Researcher: Which surface does this nanobody cover on its target, a DUF4926 domain-containing protein from Acidobacteriaceae?

Target: MTPAERADLPSLTEKIVHLETVQGDKLMAKLLFVFDEGETPDLFCVEVERGQEGTWIEKPEAGYSILLADVASVKVEPNQ

Starting nanobody: EVQLVESGGRLVRTGGSLRLSCAASGRTSSIYLMGWFRQAPGKEREVVAAINSHNGFTWHADFVKGRFTISRDNAKNTVYLQMNSLKPEDTAVYYCAASTSRNVRWSELDYWGQGTQVTVSS

The predicted pose of the binder on its target:
């Protein structure tokens, strides 16, 4: 991520995003929290899936905590 | 290596409250995430709540929001689960778990306690 993209992450909280890690993991997730401070800046997210009524449903078993240094990209899902 | 010991589980009445404790020992400075899980007989284990050890961010499953609260004391070696407005369906063995891995999926934590039984009677 660029510094500008990283600085913008908190504005994406509670939104559905396409998240990719530097290891190549790809998630569709709801961004829950961004902590861009200290020695281990990170974010929390929970994977989501499309529900029957066209809504996004959180998958509570699929919570994920990721260091910001290991986030390659975050893109807002346009169809929310 | 990290050791986790839960305590506080007991029999309580519907509508009652209970506080669970999880004491961590060993290489506790390497803990990145801690969480509470539960498993009722014949059901799969489920995530109840989680807390990030570095920044204190907490998360709670929808089925416990407004009723259960995860917290951590100032010593940072003990995590709590405050359970209010208890229901019979909250009856389960409650587990504390922790991870030292940086990028961690909550269902795949490295260290687990032995469990503490919570029973909610009508």
């Amino acid at each position: 991520m660029t510094p500008a993209e990283r600085a913008d992450l908190p504005s994406l909280t509670e939104k559905i995003v396409h998240l990719e890690t530097v290891q190549g993991d790809k998630l569709m997730a709801k961004l829950l929290f961004v902590f861009d401070e200290g020695e281990t800046p990170d974010l929390f997210c929970v994977e989501v899936e499309r529900g029957q009524e066209g809504t996004w449903i959180e998958k509570p078993e699929a919570g994920y905590s990721i260091l910001l240094a290991d986030v390659a990209s975050v893109k807002v899902e346009p169809n929310q | 290596e990290v050791q986790l010991v839960e305590s506080g589980g007991r029999l309580v009445r519907t509508g009652g409250s209970l506080r669970l404790s999880c004491a961590a020992s060993g290489r506790t400075s390497s803990i990145y995430l801690m969480g509470w899980f539960r498993q009722a007989p014949g059901k799969e284990r489920e995530v109840v709540a989680a807390i990030n050890s570095h920044n204190g961010f907490t998360w709670h499953a929808d089925f416990v929001k407004g009723r259960f609260t995860i917290s951590r004391d100032n010593a940072k070696n003990t995590v709590y689960l405050q359970m209010n407005s208890l229901k019979p369906e909250d009856t389960a063995v409650y587990y504390c778990a922790a991870s030292t891995s940086r990028n961690v999926r909550w269902s795949e934590l490295d260290y687990w306690g032995q469990g503490t039984q919570v029973t909610v009677s009508s």

Modeller: Mostly strands, where the target's Phe33, Phe35 and Phe44 form a hydrophobic patch near Asp42. The binder's CDR2 loop covers it, while CDR3 makes backbone hydrogen bonds with target Gly63 and Ser65. Numbering is sequential along each chain. All structures and effects are computed, not measured, and reflect how a predictive model rates each interface.

Researcher: Binder Phe57 touches target Leu32, Phe33 and Phe44. What does F57I do?

Modeller: Predicted affinity falls, and the mutant cannot be placed reliably. Isoleucine, branched near the backbone, may fit the patch poorly.

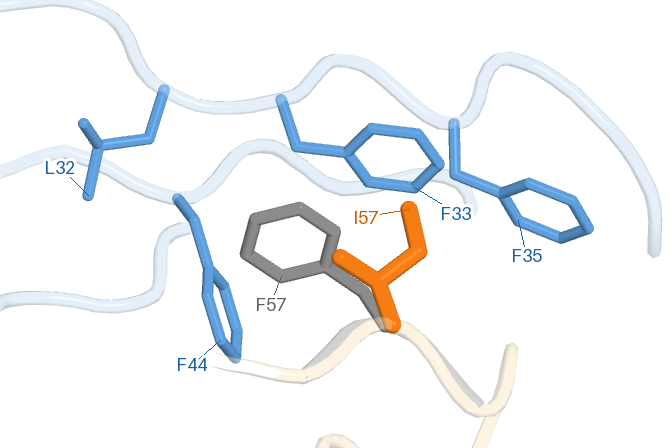
F57I overlaid on the earlier pose, old side chain gray and new orange, with target Leu32, Phe33, Phe35 and Phe44 blue. The close-ups each come from a single predicted structure, whose polar contacts are dashed; the description keeps to bonds found in a majority of the models.

Researcher: And N52A? That asparagine hydrogen-bonds to target Asp42 and touches Phe44.

Modeller: It ranks far higher and becomes the best design so far. Alanine keeps the Phe44 contact, while binder His54 and Arg102 engage Asp42. A smaller residue may let the loops resettle.

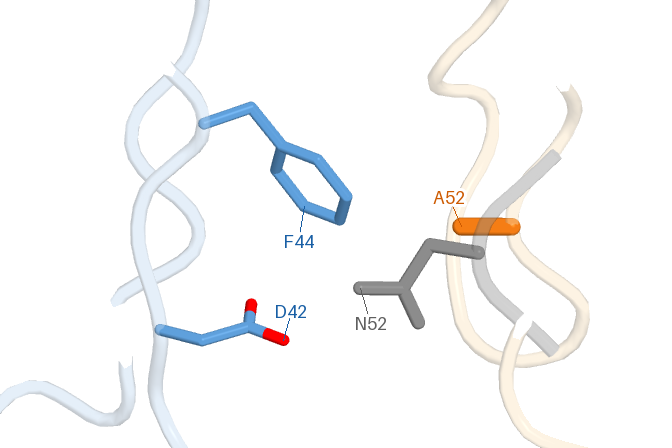
N52A beside target Asp42 and Phe44.

Researcher: N55F with F57D? Binder Asn55 now meets target Phe33 and Phe35, and Phe57 keeps its original partners.

Modeller: This mutant is far less likely to bind, by the model, and has no dependable placement. Charge on the hydrophobic patch is a plausible cause, though neither substitution is isolated.

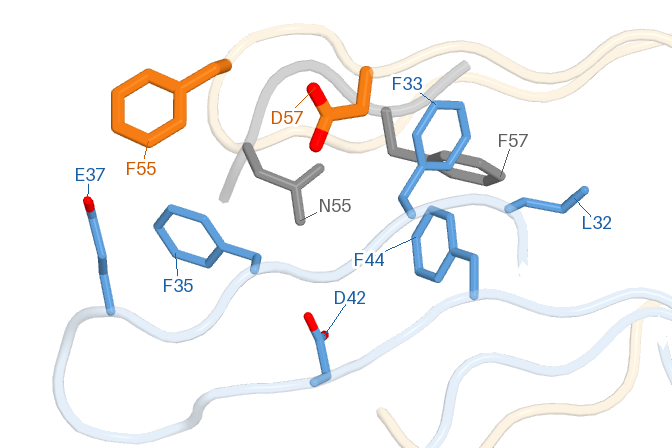
N55F and F57D near target Phe33, Phe35 and Phe44.

Researcher: What about A52W, R105L and W106L? On the target, the alanine touches Phe44; the arginine Glu61, Ala62 and Tyr64; and the tryptophan Leu32, Phe44, Gly63 and Tyr64.

Modeller: Predicted affinity rises, and all three carry forward. Binder Trp52 spans target Phe33 and Phe44 and hydrogen-bonds to Ser65. Leu105 retains target Ala62 and Tyr64, and Leu106 retains Phe44 and Gly63. Shifting bulk from CDR3 to CDR2 may suit the patch.

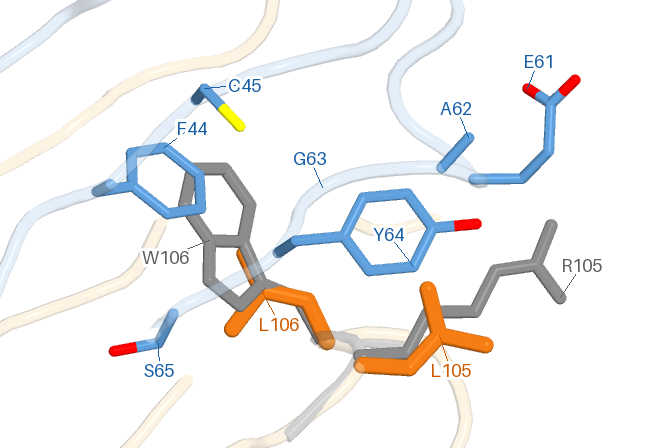
W106L and R105L with target Phe44, Ala62, Gly63 and Tyr64.

Researcher: W52V, H54I and N55H? Beside that tryptophan's contacts, the histidine touches target Phe35, Thr40 and Asp42, and the asparagine Phe35.

Modeller: Binding is predicted to be much weaker. Binder His55 reaches target Phe33 and Asp42, but Ile54 keeps only Phe35 and Val52 has no lasting partner. Losing the large ring probably contributes.

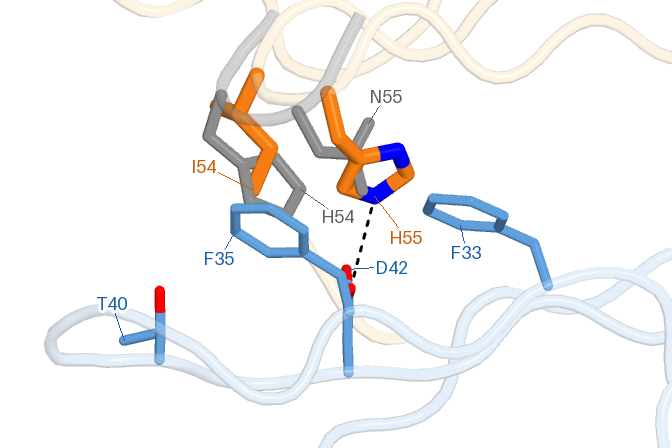
H54I and N55H with target Phe33, Phe35, Thr40 and Asp42.

Researcher: L106W alone? The leucine rests on target Phe44 and shares a backbone bond with Gly63.

Modeller: It ranks far lower, with no trustworthy arrangement. Leucine is preferred here, perhaps because binder Trp52 already occupies space around Phe44.

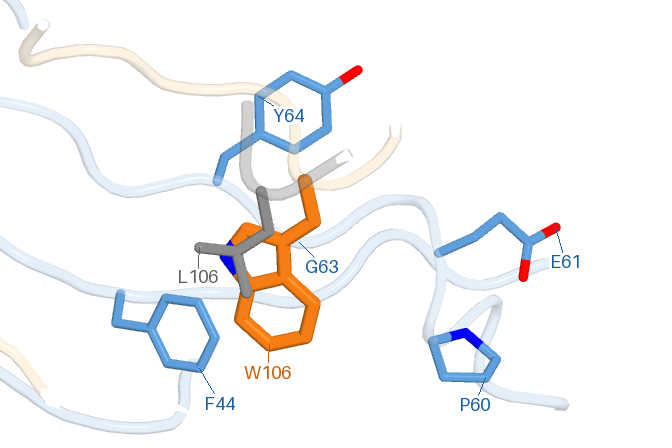
L106W near target Phe44, Pro60 and Gly63.

Researcher: Suppose L106W comes with L105R, replacing the leucine against target Ala62 and Tyr64.

Modeller: Predicted affinity falls, though less steeply. The tryptophan reaches target Phe44, Val46 and Pro60, and the arginine forms a salt bridge with Glu47 that may partly compensate.

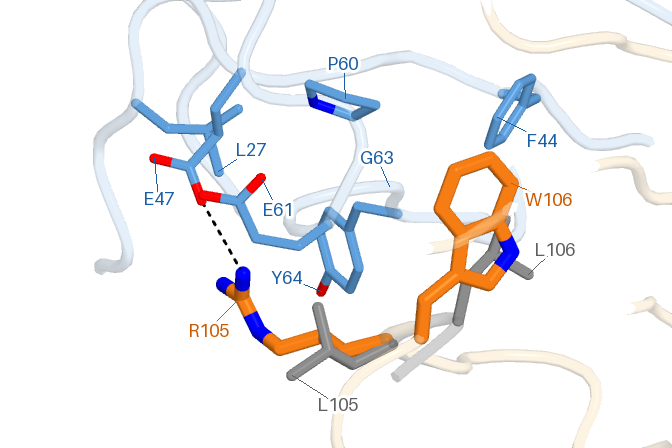
L106W and L105R with target Phe44, Glu47, Pro60 and Tyr64.

Researcher: And replacing the same leucines through L105P and L106W?

Modeller: That is predicted to be strongly deleterious, and the contacts are uncertain. Proline offers no salt bridge and may distort the backbone pairing.

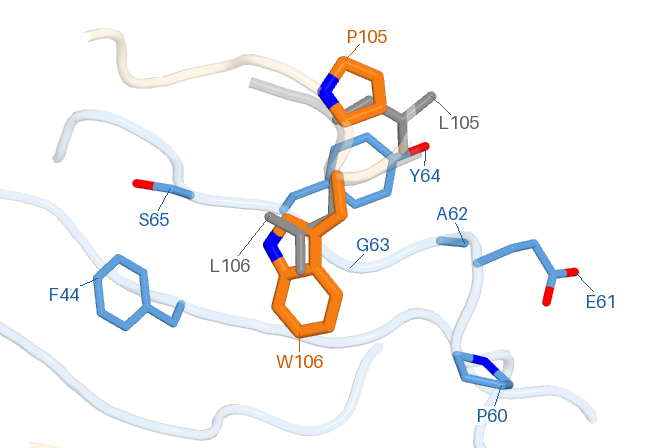
L106W and L105P near target Phe44, Gly63 and Tyr64.

Researcher: H54G, W59S and S107N? On the target, the histidine meets Phe35, Thr40 and Asp42; the tryptophan Leu32, Phe44, Val46 and Pro60; and the serine Glu61.

Modeller: The mutant ranks far lower and finds no convincing position. Removing two rings probably costs too much packing, but the blame cannot be divided.

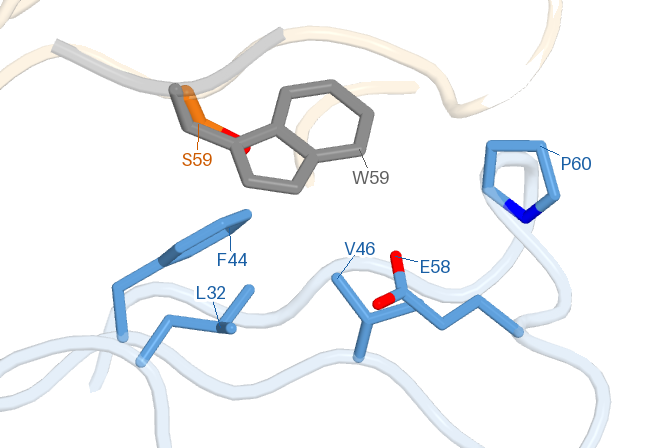
W59S overlaid on the earlier pose, with target Leu32, Phe44, Val46 and Pro60.

Researcher: G56P with L105R? The glycine has no regular partner, and the leucine touches target Ala62 and Tyr64.

Modeller: This is predicted to bind more tightly, making it the best design so far. Binder Pro56 lies against target Phe35, Arg105 pairs with target Glu47, and Asn55 bonds to target Asp42. A stiffer loop and the charge pair could both help.

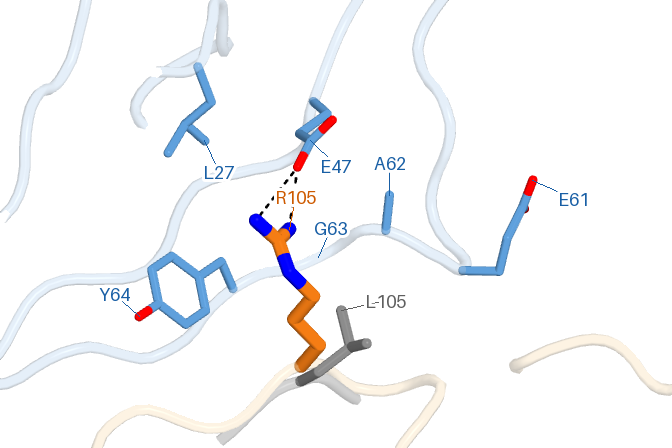
L105R beside target Glu47, Ala62 and Tyr64.

Researcher: N55F, F57L and N103D? Binder Asn55 and Phe57 share target Phe33 and Phe35, with Asn55 also bonding to Asp42. Asn103 hydrogen-bonds to target Ser65, Leu67 and Asp70.

Modeller: Predicted affinity falls sharply, leaving the geometry unresolved. Phenylalanine cannot replace the side-chain bond to Asp42, and aspartate may repel Asp70.

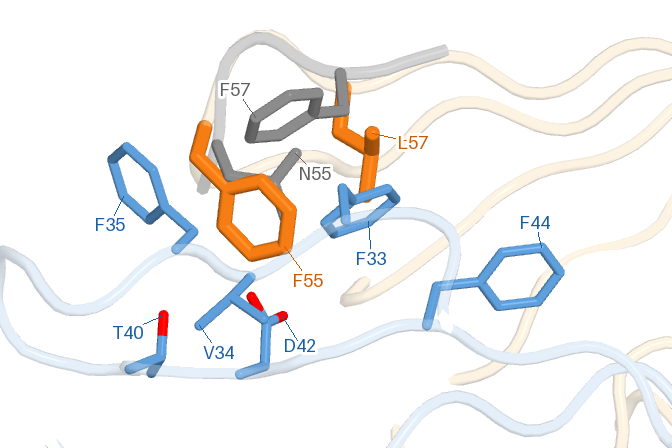
N55F and F57L overlaid on the earlier pose, with target Phe33, Phe35 and Asp42.

Researcher: P56V and F57V? Both old residues touch target Phe35, and the phenylalanine also Phe33.

Modeller: Together they rank far lower. Binder Val56 makes no persistent contact and Val57 keeps only Phe33, suggesting that covering Phe35 matters.

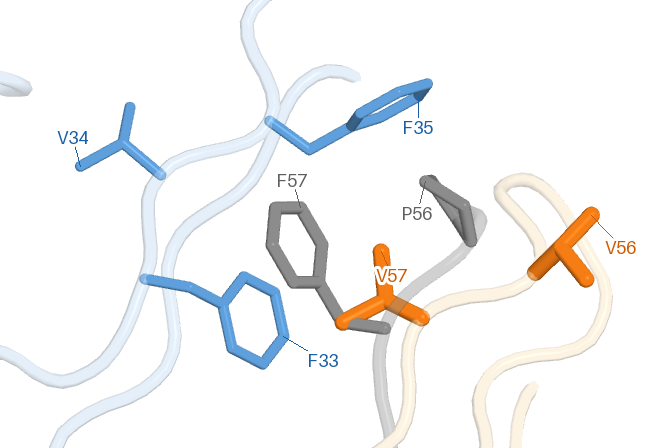
F57V and P56V near target Phe33 and Phe35.

Researcher: What of F57Y, changing that ring against target Phe33 and Phe35?

Modeller: It is predicted to be neutral, so phenylalanine stays. Tyrosine keeps both contacts, its hydroxyl apparently adding little.

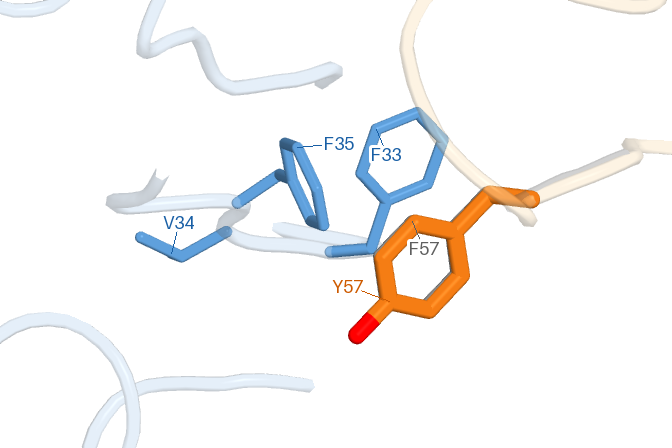
F57Y beside target Phe33 and Phe35.

Researcher: And F57M, at the same spot?

Modeller: Predicted affinity is about unchanged, and it is not adopted. Methionine also reaches both target rings, so a flexible hydrophobic chain seems sufficient.

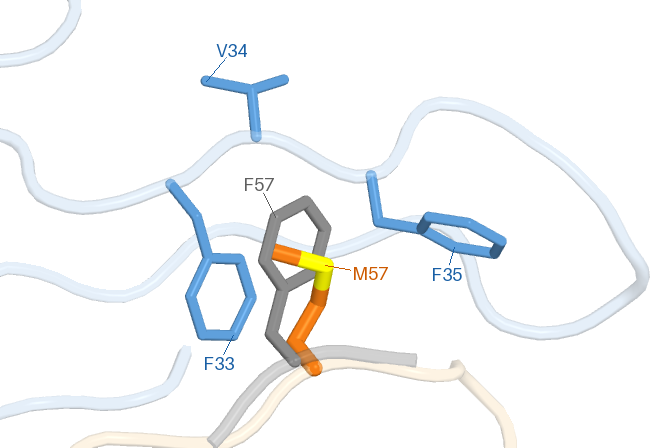
F57M beside target Phe33 and Phe35.

Researcher: L33Y, P56G and F57D? Binder Leu33 only grazes target Ser65, while the other two cover target Phe33 and Phe35 between them.

Modeller: By the model, binding is far less likely, and no clear complex emerges. A looser loop and charge against the rings could both hurt; the tyrosine's role is unknown.

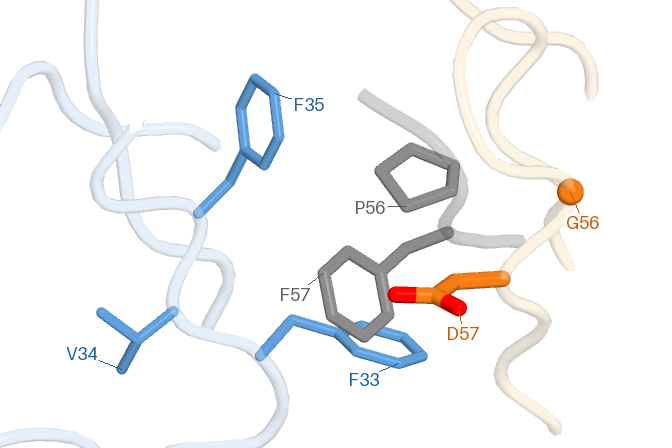
F57D and P56G near target Phe33 and Phe35.

Researcher: R102K? That arginine leans on target Leu67.

Modeller: It ranks about level, so arginine remains. Lysine keeps Leu67 and adds target Thr40, suggesting either long, positive side chain serves.

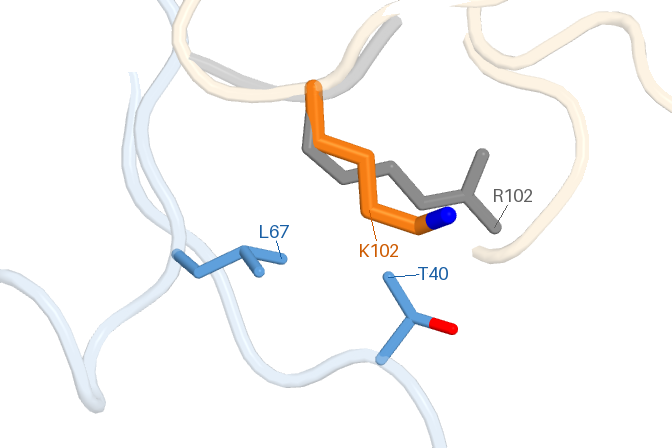
R102K with target Thr40 and Leu67.

Researcher: F57D with W59V? The phenylalanine covers target Phe33 and Phe35, the tryptophan Phe44 and Pro60.

Modeller: Much weaker binding is predicted, without a reliable structure. Both substitutions shrink hydrophobic side chains, probably uncovering the patch.

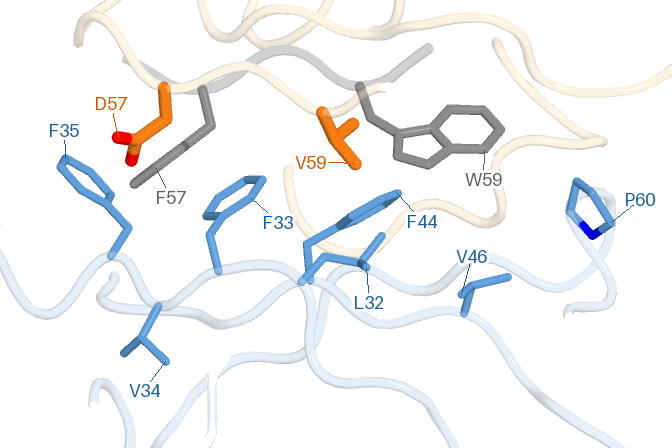
W59V and F57D with target Phe33, Phe35, Phe44 and Pro60.

Researcher: Which design is best overall?

Modeller: The one differing from the start by N52W, G56P and W106L. It ranks far above the start, with a confidently predicted interface.

Its sequence: EVQLVESGGRLVRTGGSLRLSCAASGRTSSIYLMGWFRQAPGKEREVVAAIWSHNPFTWHADFVKGRFTISRDNAKNTVYLQMNSLKPEDTAVYYCAASTSRNVRLSELDYWGQGTQVTVSS

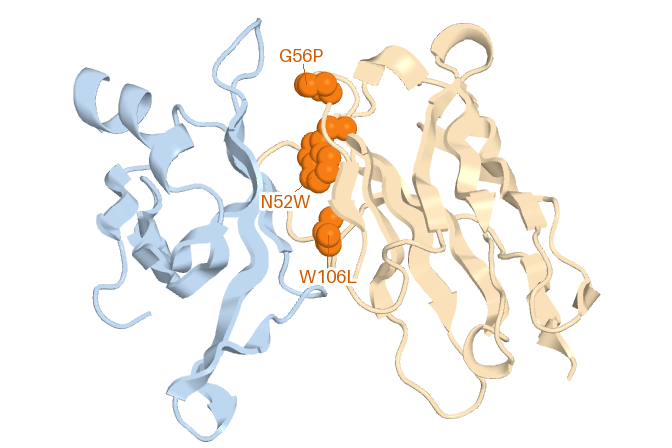
The final complex, target pale blue and binder pale orange, with side chains that differ from the start as orange spheres.

Researcher: What does this target want from a binder?

Modeller: The predictions favor hydrophobic cover for its Phe33, Phe35 and Phe44, supplied by binder Trp52, Pro56, Trp59 and Leu106, with phenylalanine, tyrosine or methionine at 57. Around that core, they favor polar partners for the target's acids: binder Asn55 for Asp42, Asn103 for Asp70 and Arg105 for Glu47, with CDR3's backbone paired to target Gly63 and Ser65. Several of these preferences rest on combined substitutions.

They disfavor isoleucine at binder position 57, and tryptophan at 106 alongside Trp52. With less certainty about individual causes, they also argue against aspartate or valine at 57, phenylalanine at 55, and small side chains at 59.